# Editing a nanobody against an Anaerofustis phage protein, round by round

The target here is a phage protein from Anaerofustis, possibly just one domain of it. The binder is a nanobody of 120 residues. Everything below, structures and outcomes alike, was computed by a model scoring predicted interfaces; nothing was measured, so whether any of these designs really binds is unknown.

Target sequence: MKDSILNEIYYGDFEPIEQFAYSLDEYKKMYYEVCEKENDIRYRLPKELEKDYVNLMNKIFLLEPLAVKDAFIMGFKAGARIMVEVFEE

Starting design: QVQLQESGGGSVQAGGSLRLSCVASGSTFRPYFTDWYRQAPGKQRELVAGIFRGGITFYGDFVKGRFTISRDNAKNTVYLQMDSLKPEDTAVYYCAAFFVFSPTEGQRYWGHGTQVTVSS

Structure prediction before any mutation:
């Protein structure tokens, strides 16, 4: 199978986290706005809130890779179920 | 223990180009996202550009078309190509990267900065 995903898996070249580019302009715009607002707030924070703020932001940033992984798995399983039904005669 | 080191700064005439590098060391993990910020004297730090591990890139409106962020995963390095430089681009440029160490453990790190000076 030329250019097959199975070849990519076999040779270790299939890495969704490294290879799939998100193309939604809404996501890019929102990410930029979040980063700008985060930077503005962090710059103006009282000293006594700094540690708690940093801890919060690290948790918020961590939500995205978790959600992306979960959505990838759910989508993959959904696609597999569809193909099983497609090939049932 | 993760350390980020910027390099590639310097002095250049208006209209010139520079390429900044951000090298991550002290960990076998690759960052989930890496951003470039800049800070001019007396100003607040501002977001310039960013790149996610999956290749998504974004830019501040003020640098539209002049800067390009990219990465080389083999060298664990993120680059900022800066073309058509203007005196107002003079600033210390910092990289920041967010690392995911486990499902419950992630942290953002900052580099020390590299000076970019653009003279008219």
């Amino acid at each position: 199978m030329k250019d097959s995903i199975l070849n990519e898996i076999y040779y270790g070249d299939f890495e969704p986290i490294e290879q799939f580019a998100y193309s939604l302009d809404e996501y890019k715009k929102m990410y930029y706005e979040v980063c700008e607002k985060e930077n503005d707030i962090r710059y103006r924070l009282p000293k006594e809130l700094e540690k708690d703020y940093v801890n919060l932001m690290n948790k918020i940033f961590l939500l995205e890779p978790l959600a992306v992984k979960d959505a990838f798995i759910m989508g993959f399983k959904a696609g597999a179920r569809i193909m099983v039904e497609v090939f049932e005669e | 223990q993760v350390q980020l080191q910027e390099s590639g700064g310097g002095s250049v005439q208006a209209g010139g180009s520079l390429r900044l590098s951000c090298v991550a060391s002290g960990s076998t993990f690759r960052p989930y996202f890496t951003d470039w910020y800049r800070q001019a004297p007396g100003k607040q730090r501002e977001l310039v550009a960013g790149i996610f591990r999956g290749g998504i890139t974004f830019y501040g409106d003020f640098v539209k078309g002049r800067f390009t962020i990219s990465r080389d995963n083999a060298k664990n390095t993120v680059y900022l190509q800066m073309d058509s430089l203007k005196p107002e681009d003079t600033a210390v440029y910092y990289c920041a990267a967010f690392f995911v160490f486990s499902p419950t453990e992630g942290q953002r790190y900052w580099g020390h900065g590299t000076q970019v000076t653009v003279s008219s």

Residues are numbered straight along each chain, not by an antibody scheme. The starting nanobody sat on a mostly helical face of the target. Its CDR1 and CDR2 covered the target's I17–Y32 stretch and reached E64 and P65. F52 and F33 lay against target aromatics, while R30, R53 and R71 all formed salt bridges with target E18. In CDR3, F98 nestled among target N58, F61 and L62, and R108 paired with target E38. Framework residues such as R45 and L47 touched the target helix around Y32–R42.

Each round tried its edits together on the best design so far, the incumbent.

## Round 1: R53T, G54R, P103N

R53T, G54R and P103N vs. the incumbent, predicted binding: roughly a tie, so the incumbent stayed. In CDR2, binder R53 had lain against target I17 and E18 with a salt bridge to E18; T53 only brushed both. Next door, G54 had made only slight contact, but R54 reached a salt bridge with target E64. In CDR3, N103 gained an H-bond to target K69. The new charge pair may have offset the lost one.

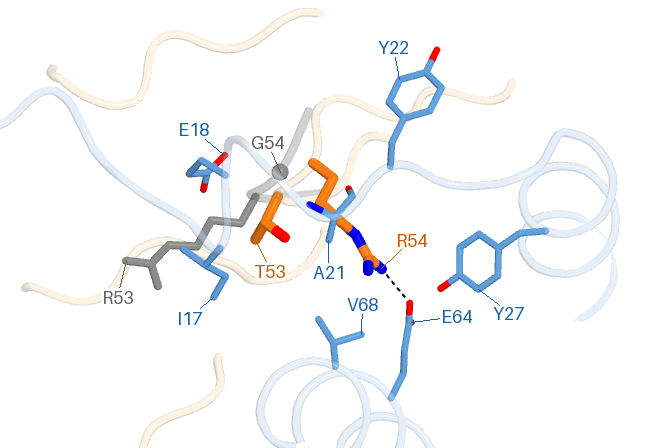
Close-up of R53T and G54R near target E18 and E64, with old side chains in gray, new ones in orange and target residues in blue. The close-ups each come from a single predicted structure, whose polar contacts are dashed; the text follows the consensus of the predictions, so the two can differ.

## Round 2: R30Y, G54F, P103I

Following R30Y, G54F and P103I, the binder was predicted to bind the target far more weakly, and the incumbent stayed. R30, in CDR1, had held a salt bridge with target E18, which tyrosine cannot replace. G54 and P103 had only grazed the target, G54 near I17–A21 and P103 near L62 and L66. The variant's modelled pose was too uncertain to show what the new side chains did, so the lost charge is at most part of the story.

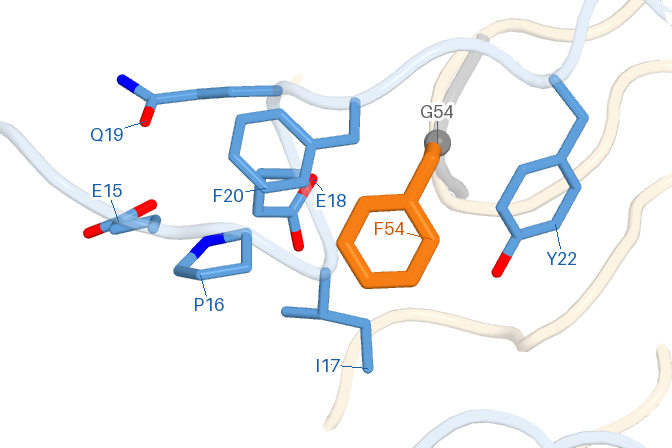
Close-up of G54F laid onto the earlier design's pose, near target I17, E18 and F20.

## Round 3: Y32G, F33Q, F52E

Following Y32G, F33Q and F52E, the complex with the target was predicted to be less stable, and the edits were dropped. All three replaced aromatics in CDR1 and CDR2: Y32 had rested on target E64 and P65, F33 on Y31 and F61, and F52 on Y27, Y31 and E64. No reliable new contacts could be read. A likely factor is the loss of aromatic surface from a patch rich in target aromatics.

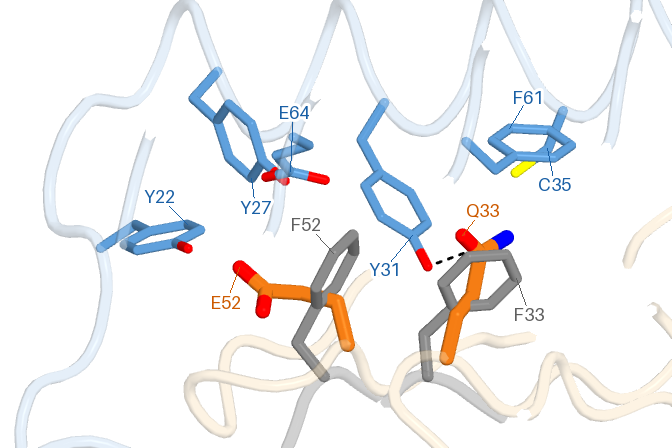
Close-up of F33Q and F52E near target Y27, Y31, F61 and E64.

## Round 4: Y32W, F33Y, F52D

The predicted affinity of the Y32W, F33Y and F52D variant probably sank below the incumbent's, which stayed. This time CDR1 kept its aromatics. W32 covered target I17, P65 and V68, and Y33 gained H-bonds to target Y27 and E64 but lost F61. D52, in CDR2, merely skimmed Y22 and Y27, where F52 had covered Y27, Y31 and E64. An acid in place of F52, close to acidic E64, is a plausible weak point.

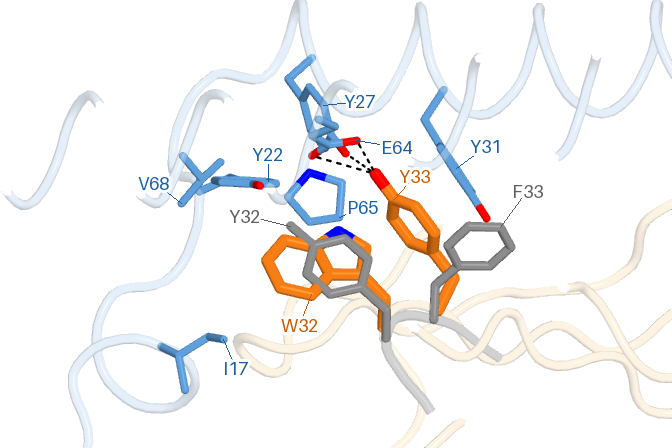
Close-up of Y32W and F33Y near target Y27, Y31, E64, P65 and V68.

## Round 5: R53K, G106V, R108A

Relative to the incumbent, R53K, G106V and R108A made the predicted interaction with the target much weaker, and the incumbent stayed. R108, in CDR3, had paired with target E38 and lain along F61, with its backbone H-bonded to N58. Alanine has neither the charge nor the reach to do the same, which may have contributed. G106 had made only light contact with N58 and L62. The pose was too unsure to say how K53, V106 or A108 sat.

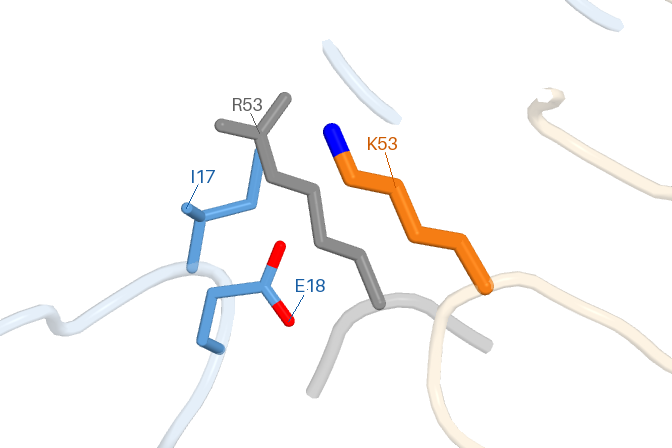
Close-up of R53K near target I17 and E18.

## Round 6: R30S, R53N, R108L

What was modelled here was R30S, R53N and R108L, and the set appeared to impair binding to the target, so it was not kept. S30 had no steady target contact and N53 only touched I17 and E18 lightly, so both of those binder arginines' salt bridges with target E18 were gone. L108 kept the backbone H-bond to target N58 but lost the salt bridge with E38. Removing three positive charges facing target acids probably hurt, though the round cannot rank them.

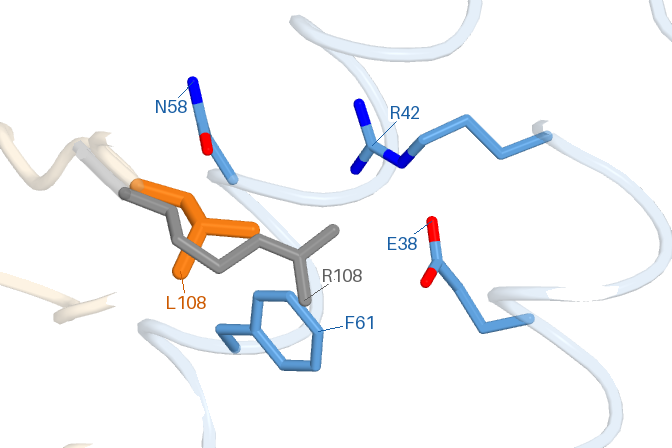
Close-up of R108L near target E38, N58 and F61.

## Round 7: F58L, Q107Y

F58L and Q107Y vs. the incumbent, predicted binding: advantage to the variant. Both edits were carried forward. At the edge of CDR2, F58 had leaned on target Y31 and Y32; the smaller L58 kept only Y31. In CDR3, residue 107 touched target N58 only lightly before and after. Elsewhere, binder R30 settled more closely against E18. These contacts don't really explain the gain, nor do they show which edit brought it.

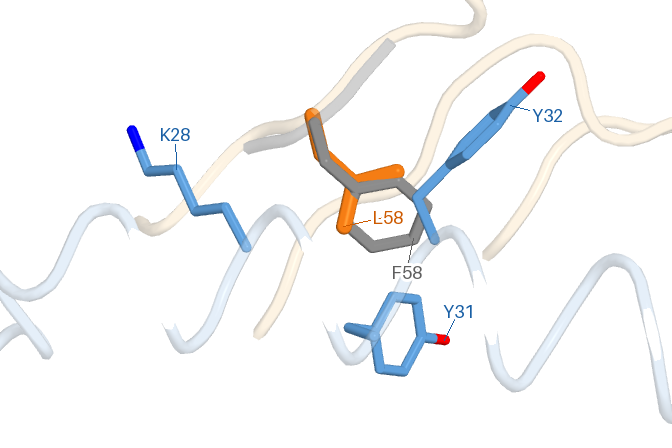
Close-up of F58L near target Y31 and Y32.

## Round 8: Y32F, F98N

Following Y32F and F98N, the binder was predicted to bind the target far more weakly, leaving the incumbent in place. There, Y32 made an H-bond to target Y22 as well as resting on E64 and P65; phenylalanine lacks the hydroxyl for that bond. F98 filled a CDR3 contact with target N58, F61 and L62, where small, polar asparagine offers far less greasy surface. That second swap looks the harsher one, but the pose was too vague to confirm it.

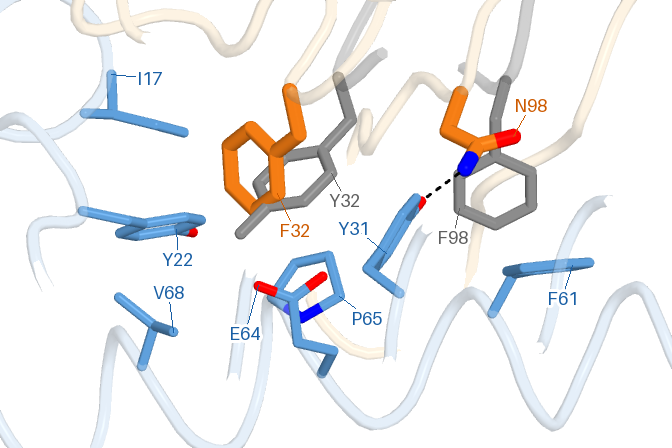
Close-up of Y32F and F98N near target Y22, F61, E64 and P65.

## Round 9: Y32V, T57S

Following Y32V and T57S, the complex with the target was predicted to be less stable, and the incumbent stayed. V32 still touched target P65 but lost the H-bond to Y22 and the contact with E64. In CDR2, residue 57 brushed target K28 either way. Framework R45 gained contact with target Y43, evidently not enough to compensate. Valine's smaller, hydroxyl-free side chain is the likelier cause.

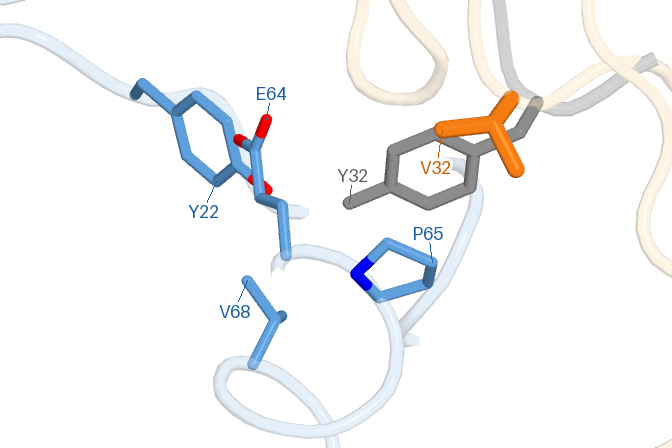
Close-up of Y32V near target Y22, E64 and P65.

## Round 10: F52L, G54N, F98Y

The predicted affinity of the F52L, G54N and F98Y variant probably rose above the incumbent's, and all three edits were carried forward. L52 kept F52's contacts with target Y27 and Y31. N54 went from a light touch to real engagement: a backbone-to-backbone H-bond with target I17, a side-chain H-bond to the backbone of F20, and contact with F20 and A21. Y98 held on to N58, F61 and L62 while its side chain added H-bonds to the backbone of N58 and L62. The extra polar bonds, made without giving up greasy contact, probably outweighed the loss of R71's salt bridge with E18.

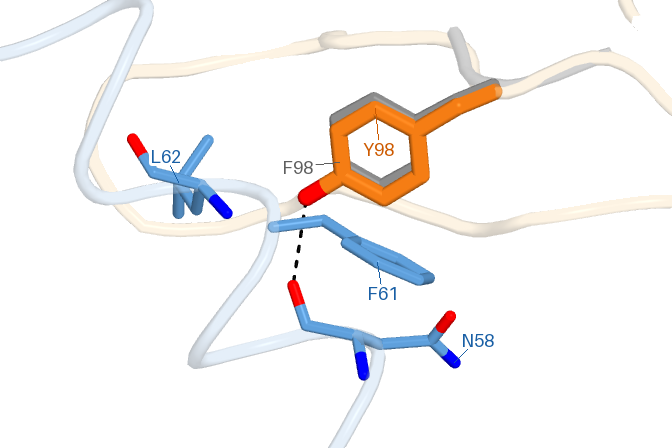
Close-up of F98Y near target N58, F61 and L62.

## Round 11: F33H, N54S, I56L

Relative to the incumbent, F33H, N54S and I56L made the predicted interaction with the target weaker, and the incumbent stayed. H33 traded contact with target F61 for an H-bond to Y31. S54 lost both of N54's H-bonds and only skimmed the I17–Y22 stretch. L56 kept Y22, Y27 and K28 but let go of A21. Serine's shorter side chain, with less reach than asparagine's, may account for part of the drop.

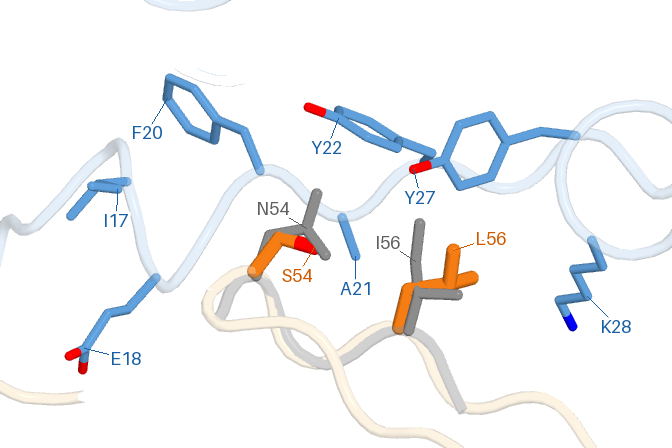
Close-up of N54S and I56L near target I17, F20, A21, Y22 and K28.

## Round 12: Y107L, R108V

What was modelled here was Y107L and R108V, and the pair appeared to impair binding to the target severely, so the incumbent stayed. Y107 had only light contact with target N58, whereas R108 held the salt bridge with E38 and lay against F61. Valine cannot carry that charge, a likely part of the loss. No dependable pose showed where either new side chain went.

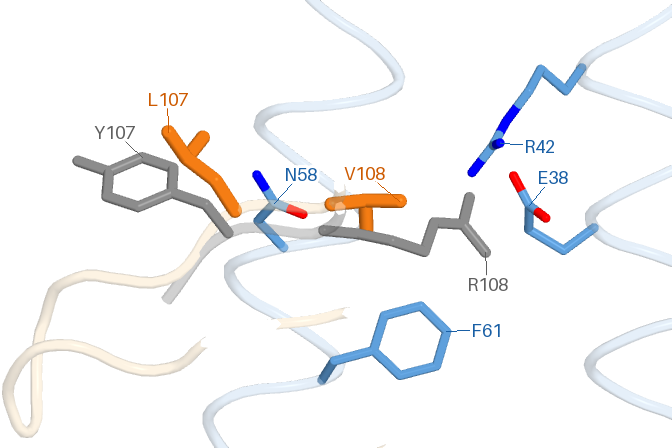
Close-up of Y107L and R108V near target E38, N58 and F61.

## Round 13: R30G, Y98F, G106A

R30G, Y98F and G106A vs. the incumbent, predicted binding: a large advantage to the incumbent. G30 made no steady contact, ending R30's salt bridge with target E18. F98 still covered N58, F61 and L62 but, without a hydroxyl, lost both side-chain H-bonds. A106 gained contact with L62. Binder D35 and L47 also lost contacts with the target. The missing charge and hydroxyl are both plausible causes.

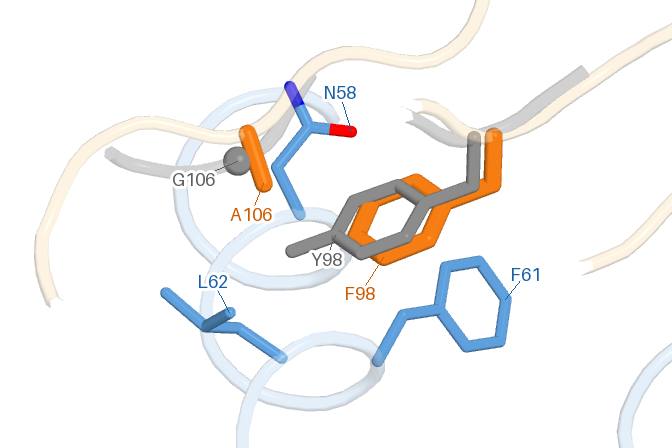
Close-up of Y98F and G106A near target N58, F61 and L62.

## Round 14: R53K, L58G

Following R53K and L58G, the binder was predicted to bind the target far more weakly, and the incumbent stayed. K53 kept R53's contact with target I17 and E18, but the salt bridge was no longer seen. G58 lost touch with Y31 altogether, and nearby T57 lost its backbone H-bond to K28. Having no side chain at 58 probably left a gap against Y31.

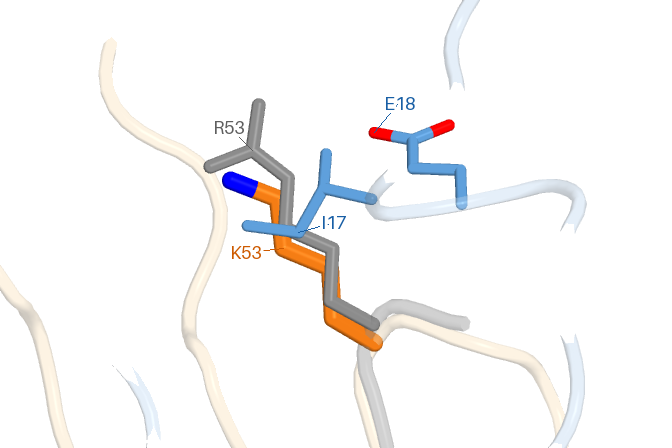
Close-up of R53K near target I17 and E18.

## Round 15: T57V, L58A, Y98W

Following T57V, L58A and Y98W, the complex with the target was predicted to be much less stable, and the incumbent stayed. In it, T57 made a backbone H-bond to target K28, L58 covered Y31, and Y98 bonded to the backbone of N58 and L62. Tryptophan is aromatic but bulkier than tyrosine and has no hydroxyl, so it may not suit that spot. The pose was too poorly defined to test this.

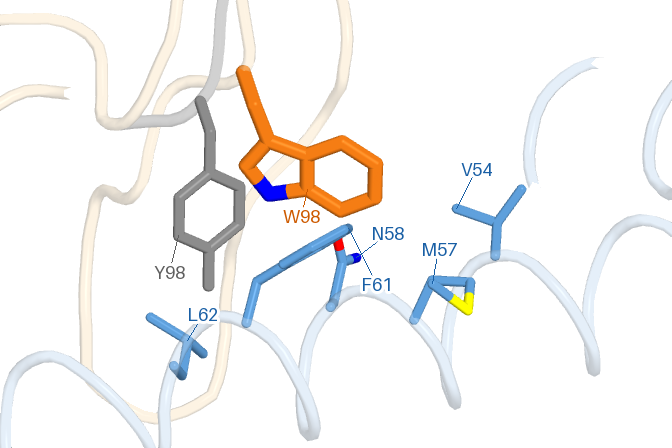
Close-up of Y98W near target N58, F61 and L62.

## Round 16: R30N, Y32F, Y98V

The predicted affinity of the R30N, Y32F and Y98V variant probably sank far below the incumbent's, which stayed. The edits took away R30's charge opposite target E18, Y32's hydroxyl near Y22, and Y98's ring and hydroxyl beside N58, F61 and L62. Any of these could matter; with no trustworthy pose, the round can't separate them.

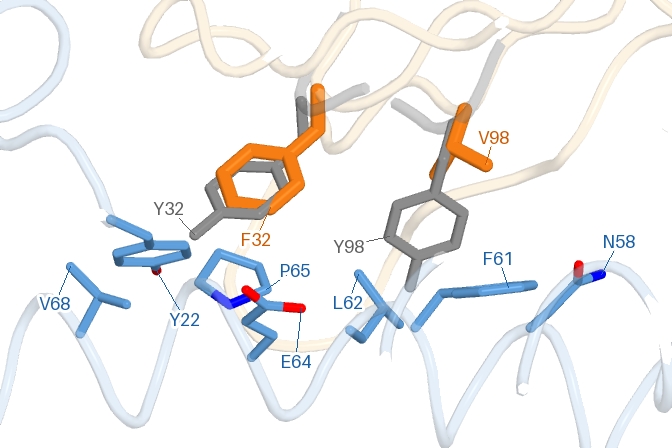
Close-up of Y32F and Y98V near target Y22, N58, F61, L62 and E64.

## Round 17: L58F, Y98F, G106A

Relative to the incumbent, L58F, Y98F and G106A made the predicted interaction with the target much weaker, and the incumbent stayed. F58 still touched target Y31, and A106 gained L62. F98 kept its greasy contacts but again lost the H-bonds to the backbone of N58 and L62, the clearest deficit at the edited positions. Binder D35, T57 and V100 each lost a target contact too.

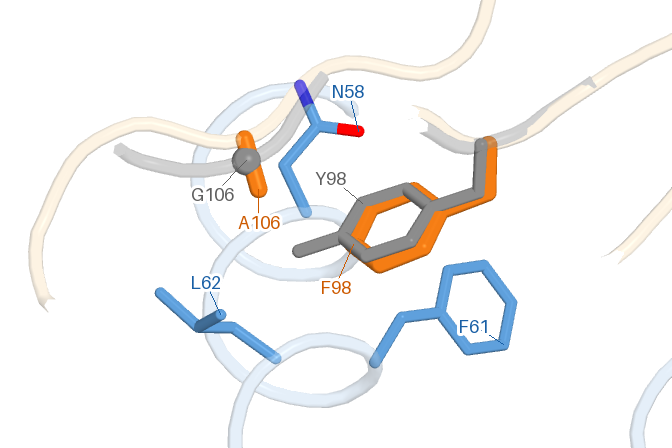
Close-up of Y98F and G106A near target N58, F61 and L62.

## Round 18: Y32P, L58I, Y107W

What was modelled here was Y32P, L58I and Y107W, and the set appeared to impair binding to the target badly, so the incumbent stayed. Proline at 32 has neither the ring nor the hydroxyl that Y32 offered target Y22, E64 and P65, which is one likely problem. L58I was a small change beside Y31, and Y107 had only light contact with N58. The uncertain pose leaves their shares open.

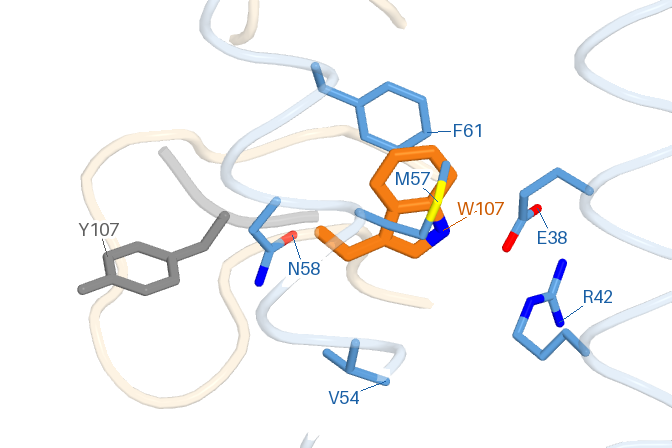
Close-up of Y107W laid onto the earlier design's pose, near target E38, N58 and F61.

## Where it ended up

The round 10 design was the overall best. It carries F52L, G54N, F58L, F98Y and Q107Y, and is predicted to bind far more strongly than the start, with moderate confidence in its interface.

Final design: QVQLQESGGGSVQAGGSLRLSCVASGSTFRPYFTDWYRQAPGKQRELVAGILRNGITLYGDFVKGRFTISRDNAKNTVYLQMDSLKPEDTAVYYCAAYFVFSPTEGYRYWGHGTQVTVSS

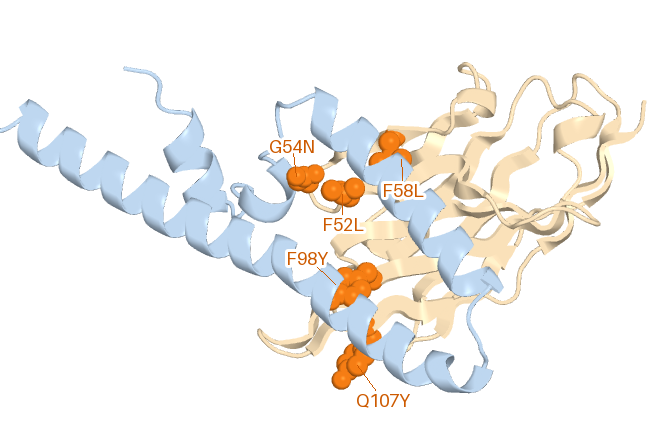
The whole final complex, with the target in pale blue, the binder in pale orange and the side chains that differ from the start as orange spheres.

## What this target seems to want

The predictions favor a binder that pairs greasy contact with well-placed polar groups. Since every round combined edits, these are leanings, not proofs.

In CDR3, position 98 favors tyrosine: an aromatic ring against target F61 and L62, plus a hydroxyl for the backbone of N58 and L62. Phenylalanine served in the start, but going back to it accompanied large losses twice; N, W and V also came with large losses. Position 108 favors arginine, opposite E38, as sets with A, L or V all lost.

In CDR1, keep Y32, which combines a ring with a hydroxyl near Y22; no set replacing it with G, W, F, V or P held up. F33 also looks worth keeping, and R30 suits acidic E18. R53 suits E18 too, although a set with threonine there roughly tied when R54 found E64.

In CDR2, position 52 favors a greasy side chain against Y27 and Y31, with leucine in the final design and acids best avoided near E64. Position 54 favors asparagine, which reaches the backbone around I17 and F20. Leucine at 58 and tyrosine at 107 came through in the final design, but their contacts explain little, so treat those two as observations more than rules.